Editing a nanobody against a bacterial integrase domain

The target is an integrase DNA-binding domain-containing protein from Pseudomonadota, possibly just one domain of it.

Target sequence: MMVPPMALTDLKVKNLKPKGKPYKVSDFDGLFVSVQPNGSKLFRFKYRLNGKEGLLSFGKYPAVSLLKVR

Starting nanobody binder, numbered sequentially along the chain: QVQLVESGGGLVQAGGSLRLSCAASESISSFERIGWFRQAPGPEREFVATIFTRIGFTYYRNSVKGRFTISRDNAKNTVYLQMNNMKPEDTAVYYCAAGTGLTGLDEVSYDYWGQGTQVTVSS

Predicted structure:
Amino acid sequence: MMVPPMALTDLKVKNLKPKGKPYKVSDFDGLFVSVQPNGSKLFRFKYRLNGKEGLLSFGKYPAVSLLKVR
Amino acid sequence: QVQLVESGGGLVQAGGSLRLSCAASESISSFERIGWFRQAPGPEREFVATIFTRIGFTYYRNSVKGRFTISRDNAKNTVYLQMNNMKPEDTAVYYCAAGTGLTGLDEVSYDYWGQGTQVTVSS
Repeated sequence: MMVPPMALTDLKVKNLKPKGKPYKVSDFDGLFVSVQPNGSKLFRFKYRLNGKEGLLSFGKYPAVSLLKVR
Repeated sequence: QVQLVESGGGLVQAGGSLRLSCAASESISSFERIGWFRQAPGPEREFVATIFTRIGFTYYRNSVKGRFTISRDNAKNTVYLQMNNMKPEDTAVYYCAAGTGLTGLDEVSYDYWGQGTQVTVSS
């Protein structure tokens, strides 16, 4: 079994700073952190089902950590 | 070799309940997600439900929401599908599947598959 490499670390997520617009920082396999202008960091998962894209929310950093959502 | 073994299939009357089990040959936390697909007569397996093993997040196809519940028992390396208020259209072979690194909820996103268990709902 092969475990994919991580693109983010907990330290990097902690240090992400808000910008004037929302932005995303990808991990892998559709997992990303959405950073909002107000400083909120949301873990999300982009997926495909029956040819359509969808988006799941896993929760907000730091109540939900990177290790937990992986 | 990773093995997934389904059990609990059988015949049930419409409105009845059935619980499927998927026993994994290794810790279910080794996978990012474990889920259920089903195949009625036809070429495609249909997504039913999945659980993201680390955080316990669950996702269901709309037609089974409120009737089916996916759950896990880490100590037993087992994932369950509790199927309530069953309907004839739930009749299918049910497959357990596990994924490690692919994006999506489609069948191509799961690396390991069980052999299937037949579920038949009589009217």

All structures and binding outcomes here come from computational prediction, not from measurement.

Step 1. Q: Real talk, is R54→I bad news for binding? A: Yes, predicted binding suffers relative to the parent sequence, meaning the best design so far, here the starting nanobody. The edit replaces a long, positively charged side chain in the binder's CDR2 loop with a branched hydrophobic one. Neither version has a reliable placement on the target, so contacts cannot explain the drop. R54 stays.

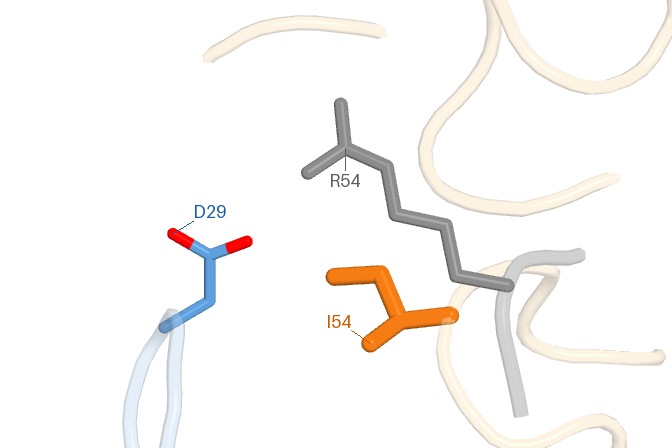
R54→I near target D29, with the old binder laid onto the new pose; in close-ups the old side chain is gray, the new one orange and target residues blue. Each close-up shows one of several predicted models, with close polar atoms joined by dashes; some don't hold up in repeat predictions, and the text doesn't count them.

Step 2. Q: What does L105→N do to complex formation with the target? A: Complex formation is predicted to be disfavoured. A hydrophobic side chain in the binder's CDR3 gives way to a polar amide of similar size. That may remove useful nonpolar surface, but both versions dock too uncertainly to tell. The edit is dropped.

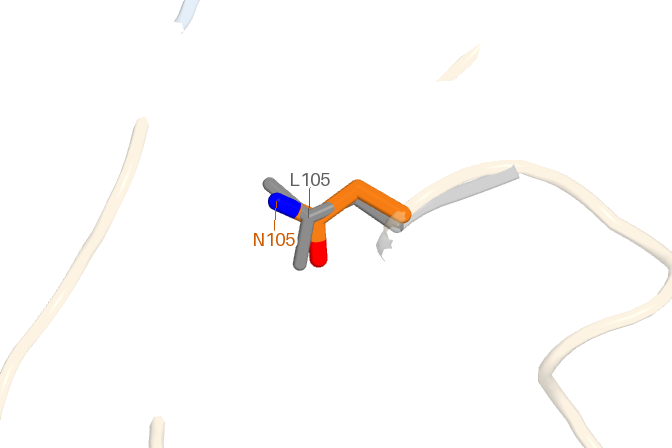
L105→N, with the old binder laid onto the new pose and no target residue close enough to draw.

Step 3. Q: Is the nanobody a worse binder after G104→I than the parent sequence is? A: Yes, it is predicted to bind worse. Isoleucine adds bulk to CDR3 and restricts a backbone that glycine leaves flexible. Either could matter, though there are still no dependable contacts to consult. G104 stays.

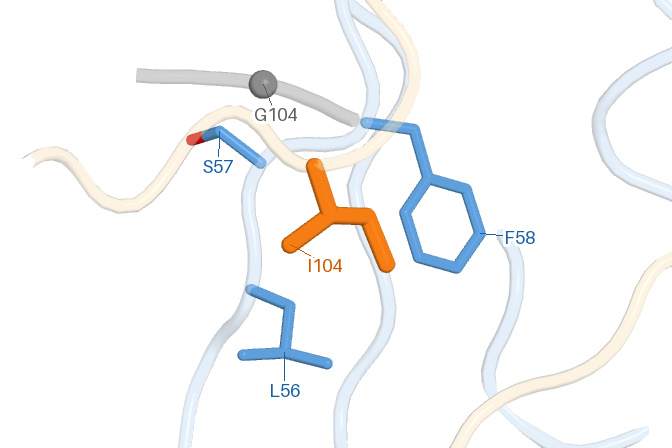
G104→I near target L56, S57 and F58, with the old binder laid onto the new pose.

Step 4. Q: So if I introduce Y59→A + D106→W, does binding go down? A: Yes, it is predicted to drop. The binder loses an aromatic ring in CDR2 and trades a negative charge for a large ring in CDR3. Docking is uncertain before and after, and the effects of the two edits cannot be separated. Neither is kept.

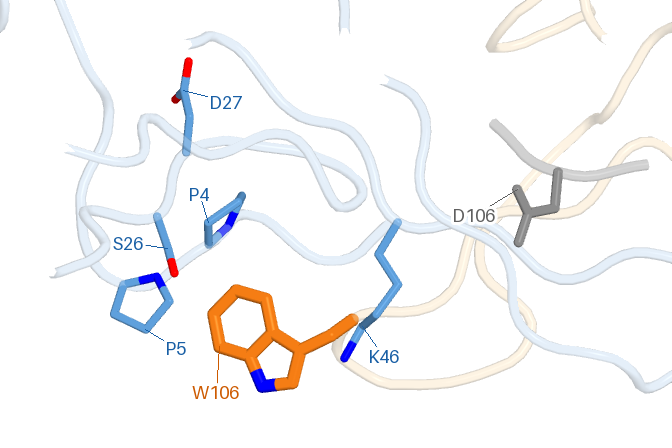
D106→W near target P4, P5, S26, D27 and K46, with the old binder laid onto the new pose.

Step 5. Q: Real talk, is T103→E bad news for binding? A: Yes, binding suffers in the prediction. A small polar residue in CDR3 becomes longer and negatively charged. The nanobody still finds no convincing position on the target, which leaves the cause open. The starting design remains the parent sequence.

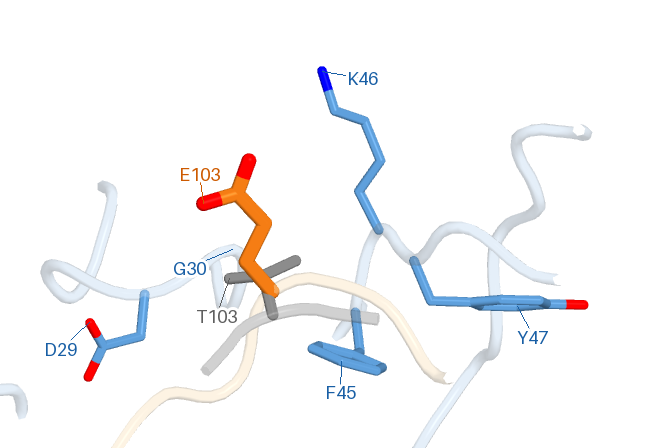
T103→E with target D29, G30, F45, K46 and Y47.

Step 6. Q: How would you expect E32→K to affect complex formation? A: Complex formation is predicted to be favoured. With this charge reversal in CDR1, the binder settles into a credible pose, and its K32 rests against target R70. Both side chains are positive, so this is no salt bridge. Lysine's long carbon chain may supply useful contact, although that alone hardly explains why the whole pose settles. E32→K is carried forward.

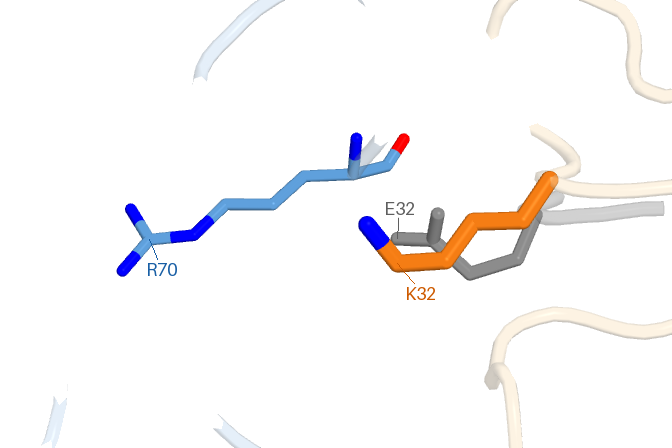
E32→K with target R70.

Step 7. Q: Does G101→L + L105→V make a worse binder than the parent sequence? A: Yes, it is predicted to bind far worse. In the parent's CDR3, G101 just grazes target D29, while L105 lies against target F45, Y47 and L49 and forms a backbone-to-backbone hydrogen bond with target R48. After the edits, no reliable pose remains. Leucine could crowd position 101, or valine could be too short at 105, but this pair cannot tell us which. Both are discarded.

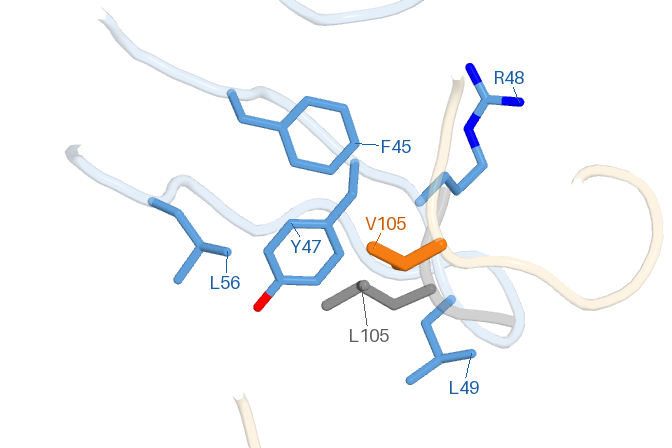
L105→V with target F45, Y47, R48, L49 and L56.

Step 8. Q: So if I introduce T53→I + L102→M, does binding go down? A: No, it is predicted to go up. Binder position 53, in CDR2, makes no lasting target contact as either residue. In CDR3, L102 touches target L31, F45 and R70, whereas M102 sits among target F28, F45 and F58. The backbone hydrogen bonds to target D29 and G30 survive. Flexible, sulfur-containing methionine plausibly suits this aromatic cluster, but neither edit is tested alone, so the credit belongs to the pair. Both join the parent sequence.

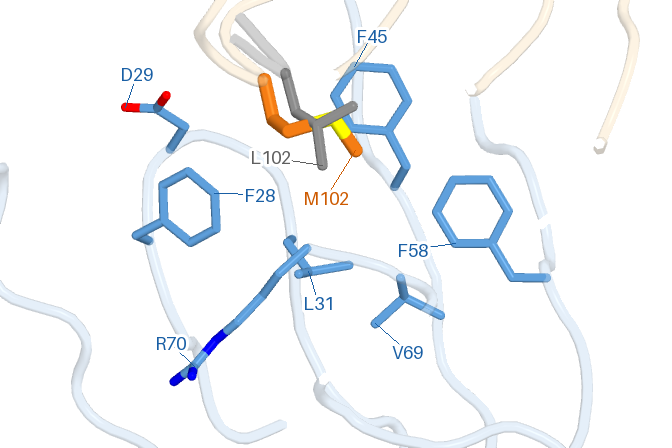
L102→M with target F28, D29, L31, F45, F58, V69 and R70.

Step 9. Q: Real talk, is L105→F bad news for binding? A: Yes, predicted binding suffers badly. The new CDR3 ring keeps leucine's contacts with target F45, Y47 and L49 and the backbone bond with R48, and it also reaches target L56. Binder D106 even gains a hydrogen bond to the backbone of target N50. However, binder F52 loses its own contact with L56. The larger ring may disturb its neighbours, so added contacts need not mean a better fit. L105 stays.

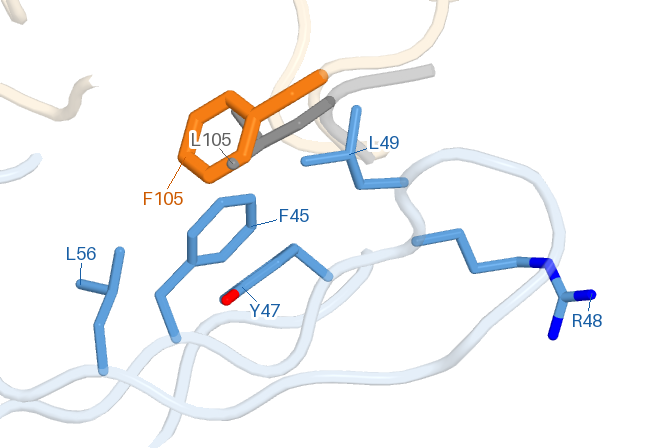
L105→F with target F45, Y47, R48, L49 and L56.

Step 10. Q: What is the outlook for complex formation after I55→T? A: It is predicted to be strongly disfavoured. In the parent's CDR2, I55 nestles against V64 and the helix residue K68 of the target. With threonine, the binder can no longer be placed with confidence. Threonine keeps the branched shape but is smaller and polar, which suggests that this spot needs isoleucine's hydrophobic surface. The edit is dropped.

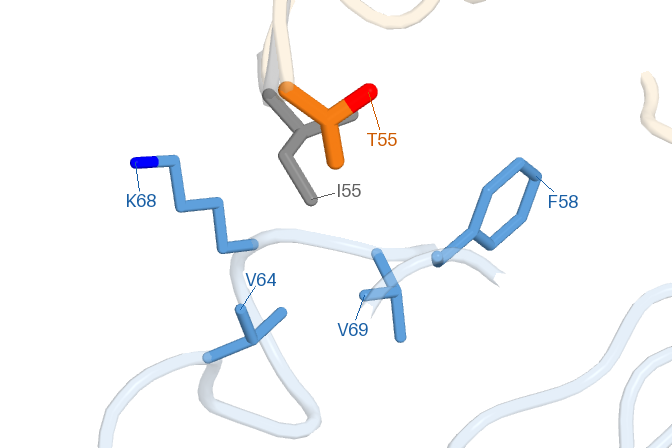
I55→T with target F58, V64, K68 and V69.

Step 11. Q: Is the nanobody a worse binder after M102→G than the parent sequence is? A: Yes, it is predicted to bind worse. Removing this CDR3 side chain gives up the contacts with target F28, F45 and F58. The backbone bond to target D29 holds, but the one with G30 goes. Elsewhere, binder L105 leaves target F45, binder T103 replaces D106 as the backbone partner of target R48, and binder R54 bonds to the backbone of target R70. The loop seems to rearrange without making up for the emptied hydrophobic site. M102 stays.

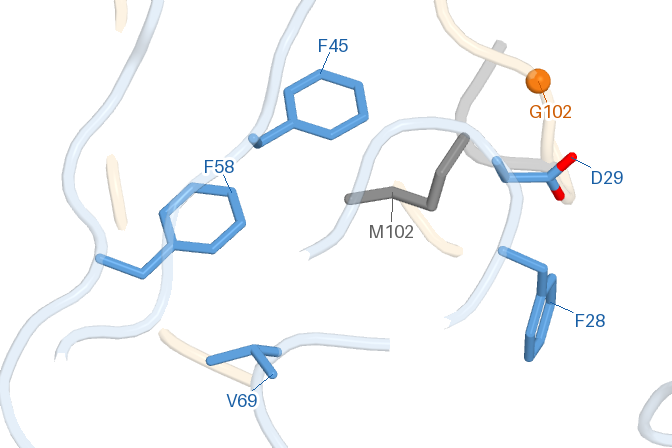
M102→G with target F28, D29, F45, F58 and V69.

Step 12. Q: So if I introduce R54→Y, does binding go down? A: Yes, it drops in the prediction. In CDR2, R54 donates a hydrogen bond to the backbone of target L67 and leans on target K68. Tyrosine touches both residues but makes no such bond. Arginine is well suited to reaching backbone carbonyls, and isoleucine also fares worse in step 1, so nonpolar contact appears to be a poor substitute here. R54 is retained.

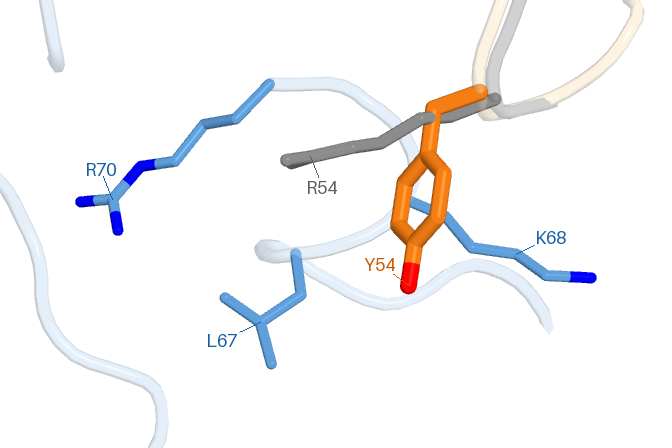
R54→Y with target L67, K68 and R70.

Step 13. Q: Real talk, is F52→N + Y59→K bad news for binding? A: Yes, predicted binding suffers severely. In the parent's CDR2, F52 meets target F45, L56 and F58, while Y59 lies against target Y47 and L56 and hydrogen bonds to Y47. The variant has no trustworthy pose. Putting polar and charged groups in place of these rings probably mismatches the hydrophobic face of the target's strands, though each edit's share is unknown. Neither is kept.

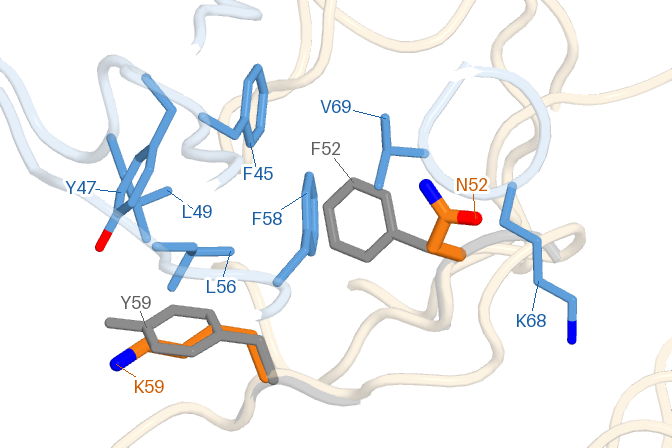
F52→N + Y59→K with target F45, Y47, L49, L56, F58, K68 and V69, the variant laid onto the earlier design's pose.

Step 14. Q: What would you predict for complex formation after F57→H + D106→F? A: It is predicted to be strongly disfavoured. Beforehand, F57 in CDR2 covers target L56 and F58, and D106 in CDR3 touches target L49 and pairs its backbone with target R48. Afterwards, the docking becomes unreliable. Histidine may be too polar for its patch, or phenylalanine may upset the backbone pairing. This is another pair that cannot be untangled, and both edits are dropped.

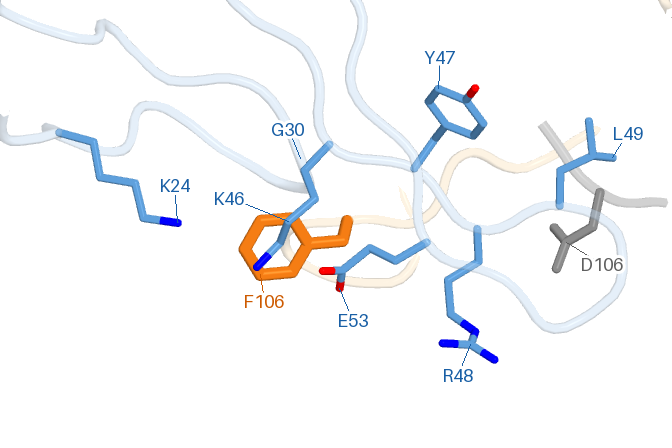
D106→F with target K24, G30, K46, Y47, R48, L49 and E53, the variant laid onto the earlier design's pose.

Step 15. Q: Does Y59→G leave a worse binder than the parent sequence? A: Yes, it is predicted to bind much worse. Glycine offers neither the ring that meets target Y47 and L56 nor the hydroxyl for a hydrogen bond to Y47, and the binder loses its well-defined position. Because the edit comes alone, it shows that the prediction depends on this CDR2 residue, although glycine might also loosen the local backbone. Y59 stays.

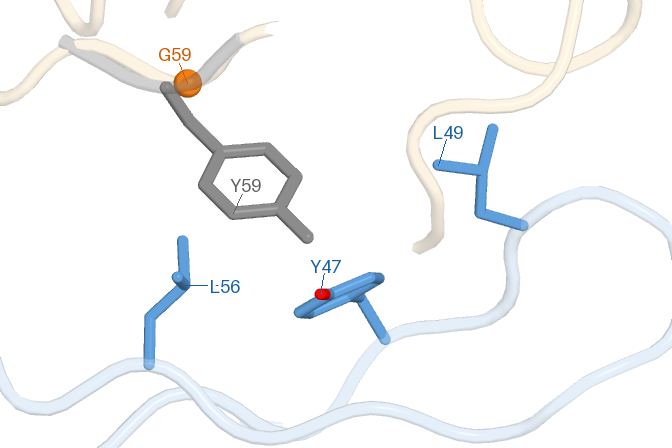
Y59→G with target Y47, L49 and L56.

Step 16. Q: So if I introduce Y59→N, does binding go down? A: Yes, it is predicted to drop sharply. Asparagine can form hydrogen bonds, but here it only brushes target Y47 and L56, and the bond to Y47 disappears. Binder M102 and D106 also lose their backbone pairings with target G30 and R48, respectively, while binder K32 gains a bond to the backbone of target R70. Taken with step 15, this suggests that polarity is not enough without tyrosine's reach and ring. The edit is discarded.

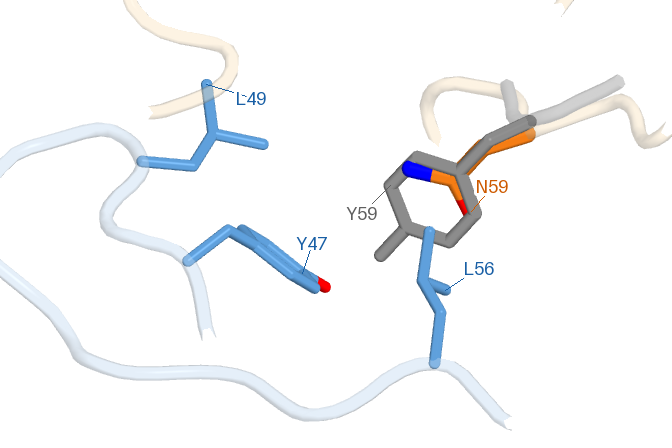
Y59→N with target Y47, L49 and L56.

Step 17. Q: Real talk, is G104→L bad news for binding? A: Yes, predicted binding suffers greatly. In CDR3, G104 skims target F45, Y47 and R48. Leucine presses against R48, and binder T103 and D106 gain hydrogen bonds to the backbones of target R48 and N50, respectively. Yet binder M102 loses its bonds to target D29 and G30, and binder L105 parts from target F45. As may be true of isoleucine in step 3, a bulky side chain seems to push the loop out of shape. G104 stays.

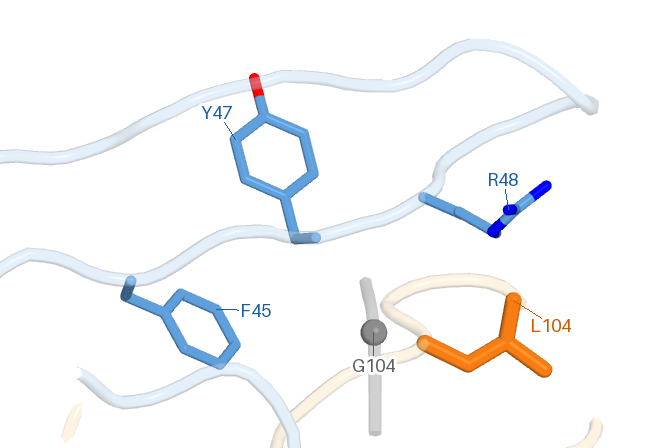
G104→L with target F45, Y47 and R48.

Step 18. Q: How does R33→Y affect complex formation with the target? A: Complex formation is predicted to be favoured. In CDR1, R33 has no persistent target contact, and Y33 makes only a glancing one with target F45. Binder M102 also picks up target L31. A neutral ring may suit the edge of this hydrophobic patch and help seat methionine, although such small contact changes explain the gain only in part. The edit is kept.

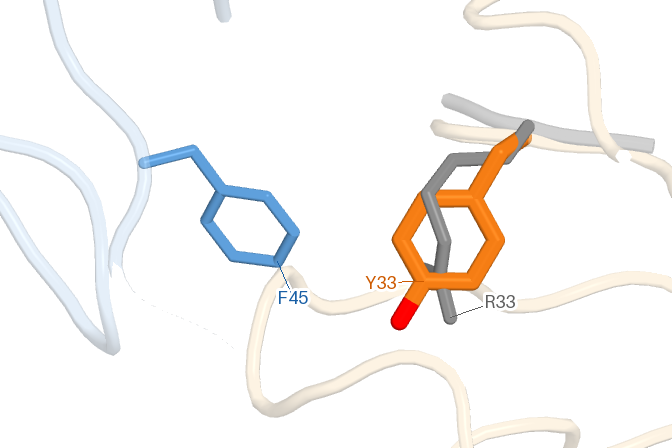
R33→Y with target F45.

The best design overall carries E32→K + R33→Y + T53→I + L102→M. It is predicted to bind far better than the start, and its modelled interface is moderately confident.

Final sequence: QVQLVESGGGLVQAGGSLRLSCAASESISSFKYIGWFRQAPGPEREFVATIFIRIGFTYYRNSVKGRFTISRDNAKNTVYLQMNNMKPEDTAVYYCAAGTGMTGLDEVSYDYWGQGTQVTVSS

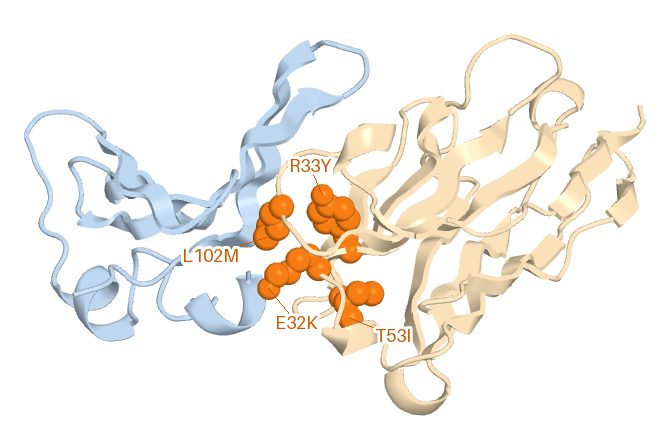
The whole final complex, with the target pale blue, the binder pale orange and the side chains that differ from the start as orange spheres.

So what does this target want from a binder? The predictions favour hydrophobic and aromatic cover for the target's F28, L31, F45, Y47, L49, L56 and F58. In the binder's CDR2, F52 and F57 supply rings, though they are only changed alongside other residues. The evidence is more direct for Y59, whose ring and hydrogen bond meet target Y47, for hydrophobic I55 against target V64 and K68, and for R54 reaching the backbone of target L67. Binder framework residue F47 adds a contact with target L49.

In the binder's CDR3, the predictions favour a flexible hydrophobic side chain such as methionine at 102, glycine at 104 and leucine at 105. That loop's backbone bonds to target D29 and G30 through M102, and to target R48 through L105 and D106. In CDR1 they favour K32, beside target F28 and R70, and Y33, near target F45.

They disfavour bulk at binder position 104, a phenylalanine ring at 105, a polar replacement at 55, and giving up R54, Y59 or the side chain at 102. They also warn against edits that add a local contact while disturbing the contacts and backbone bonds around it.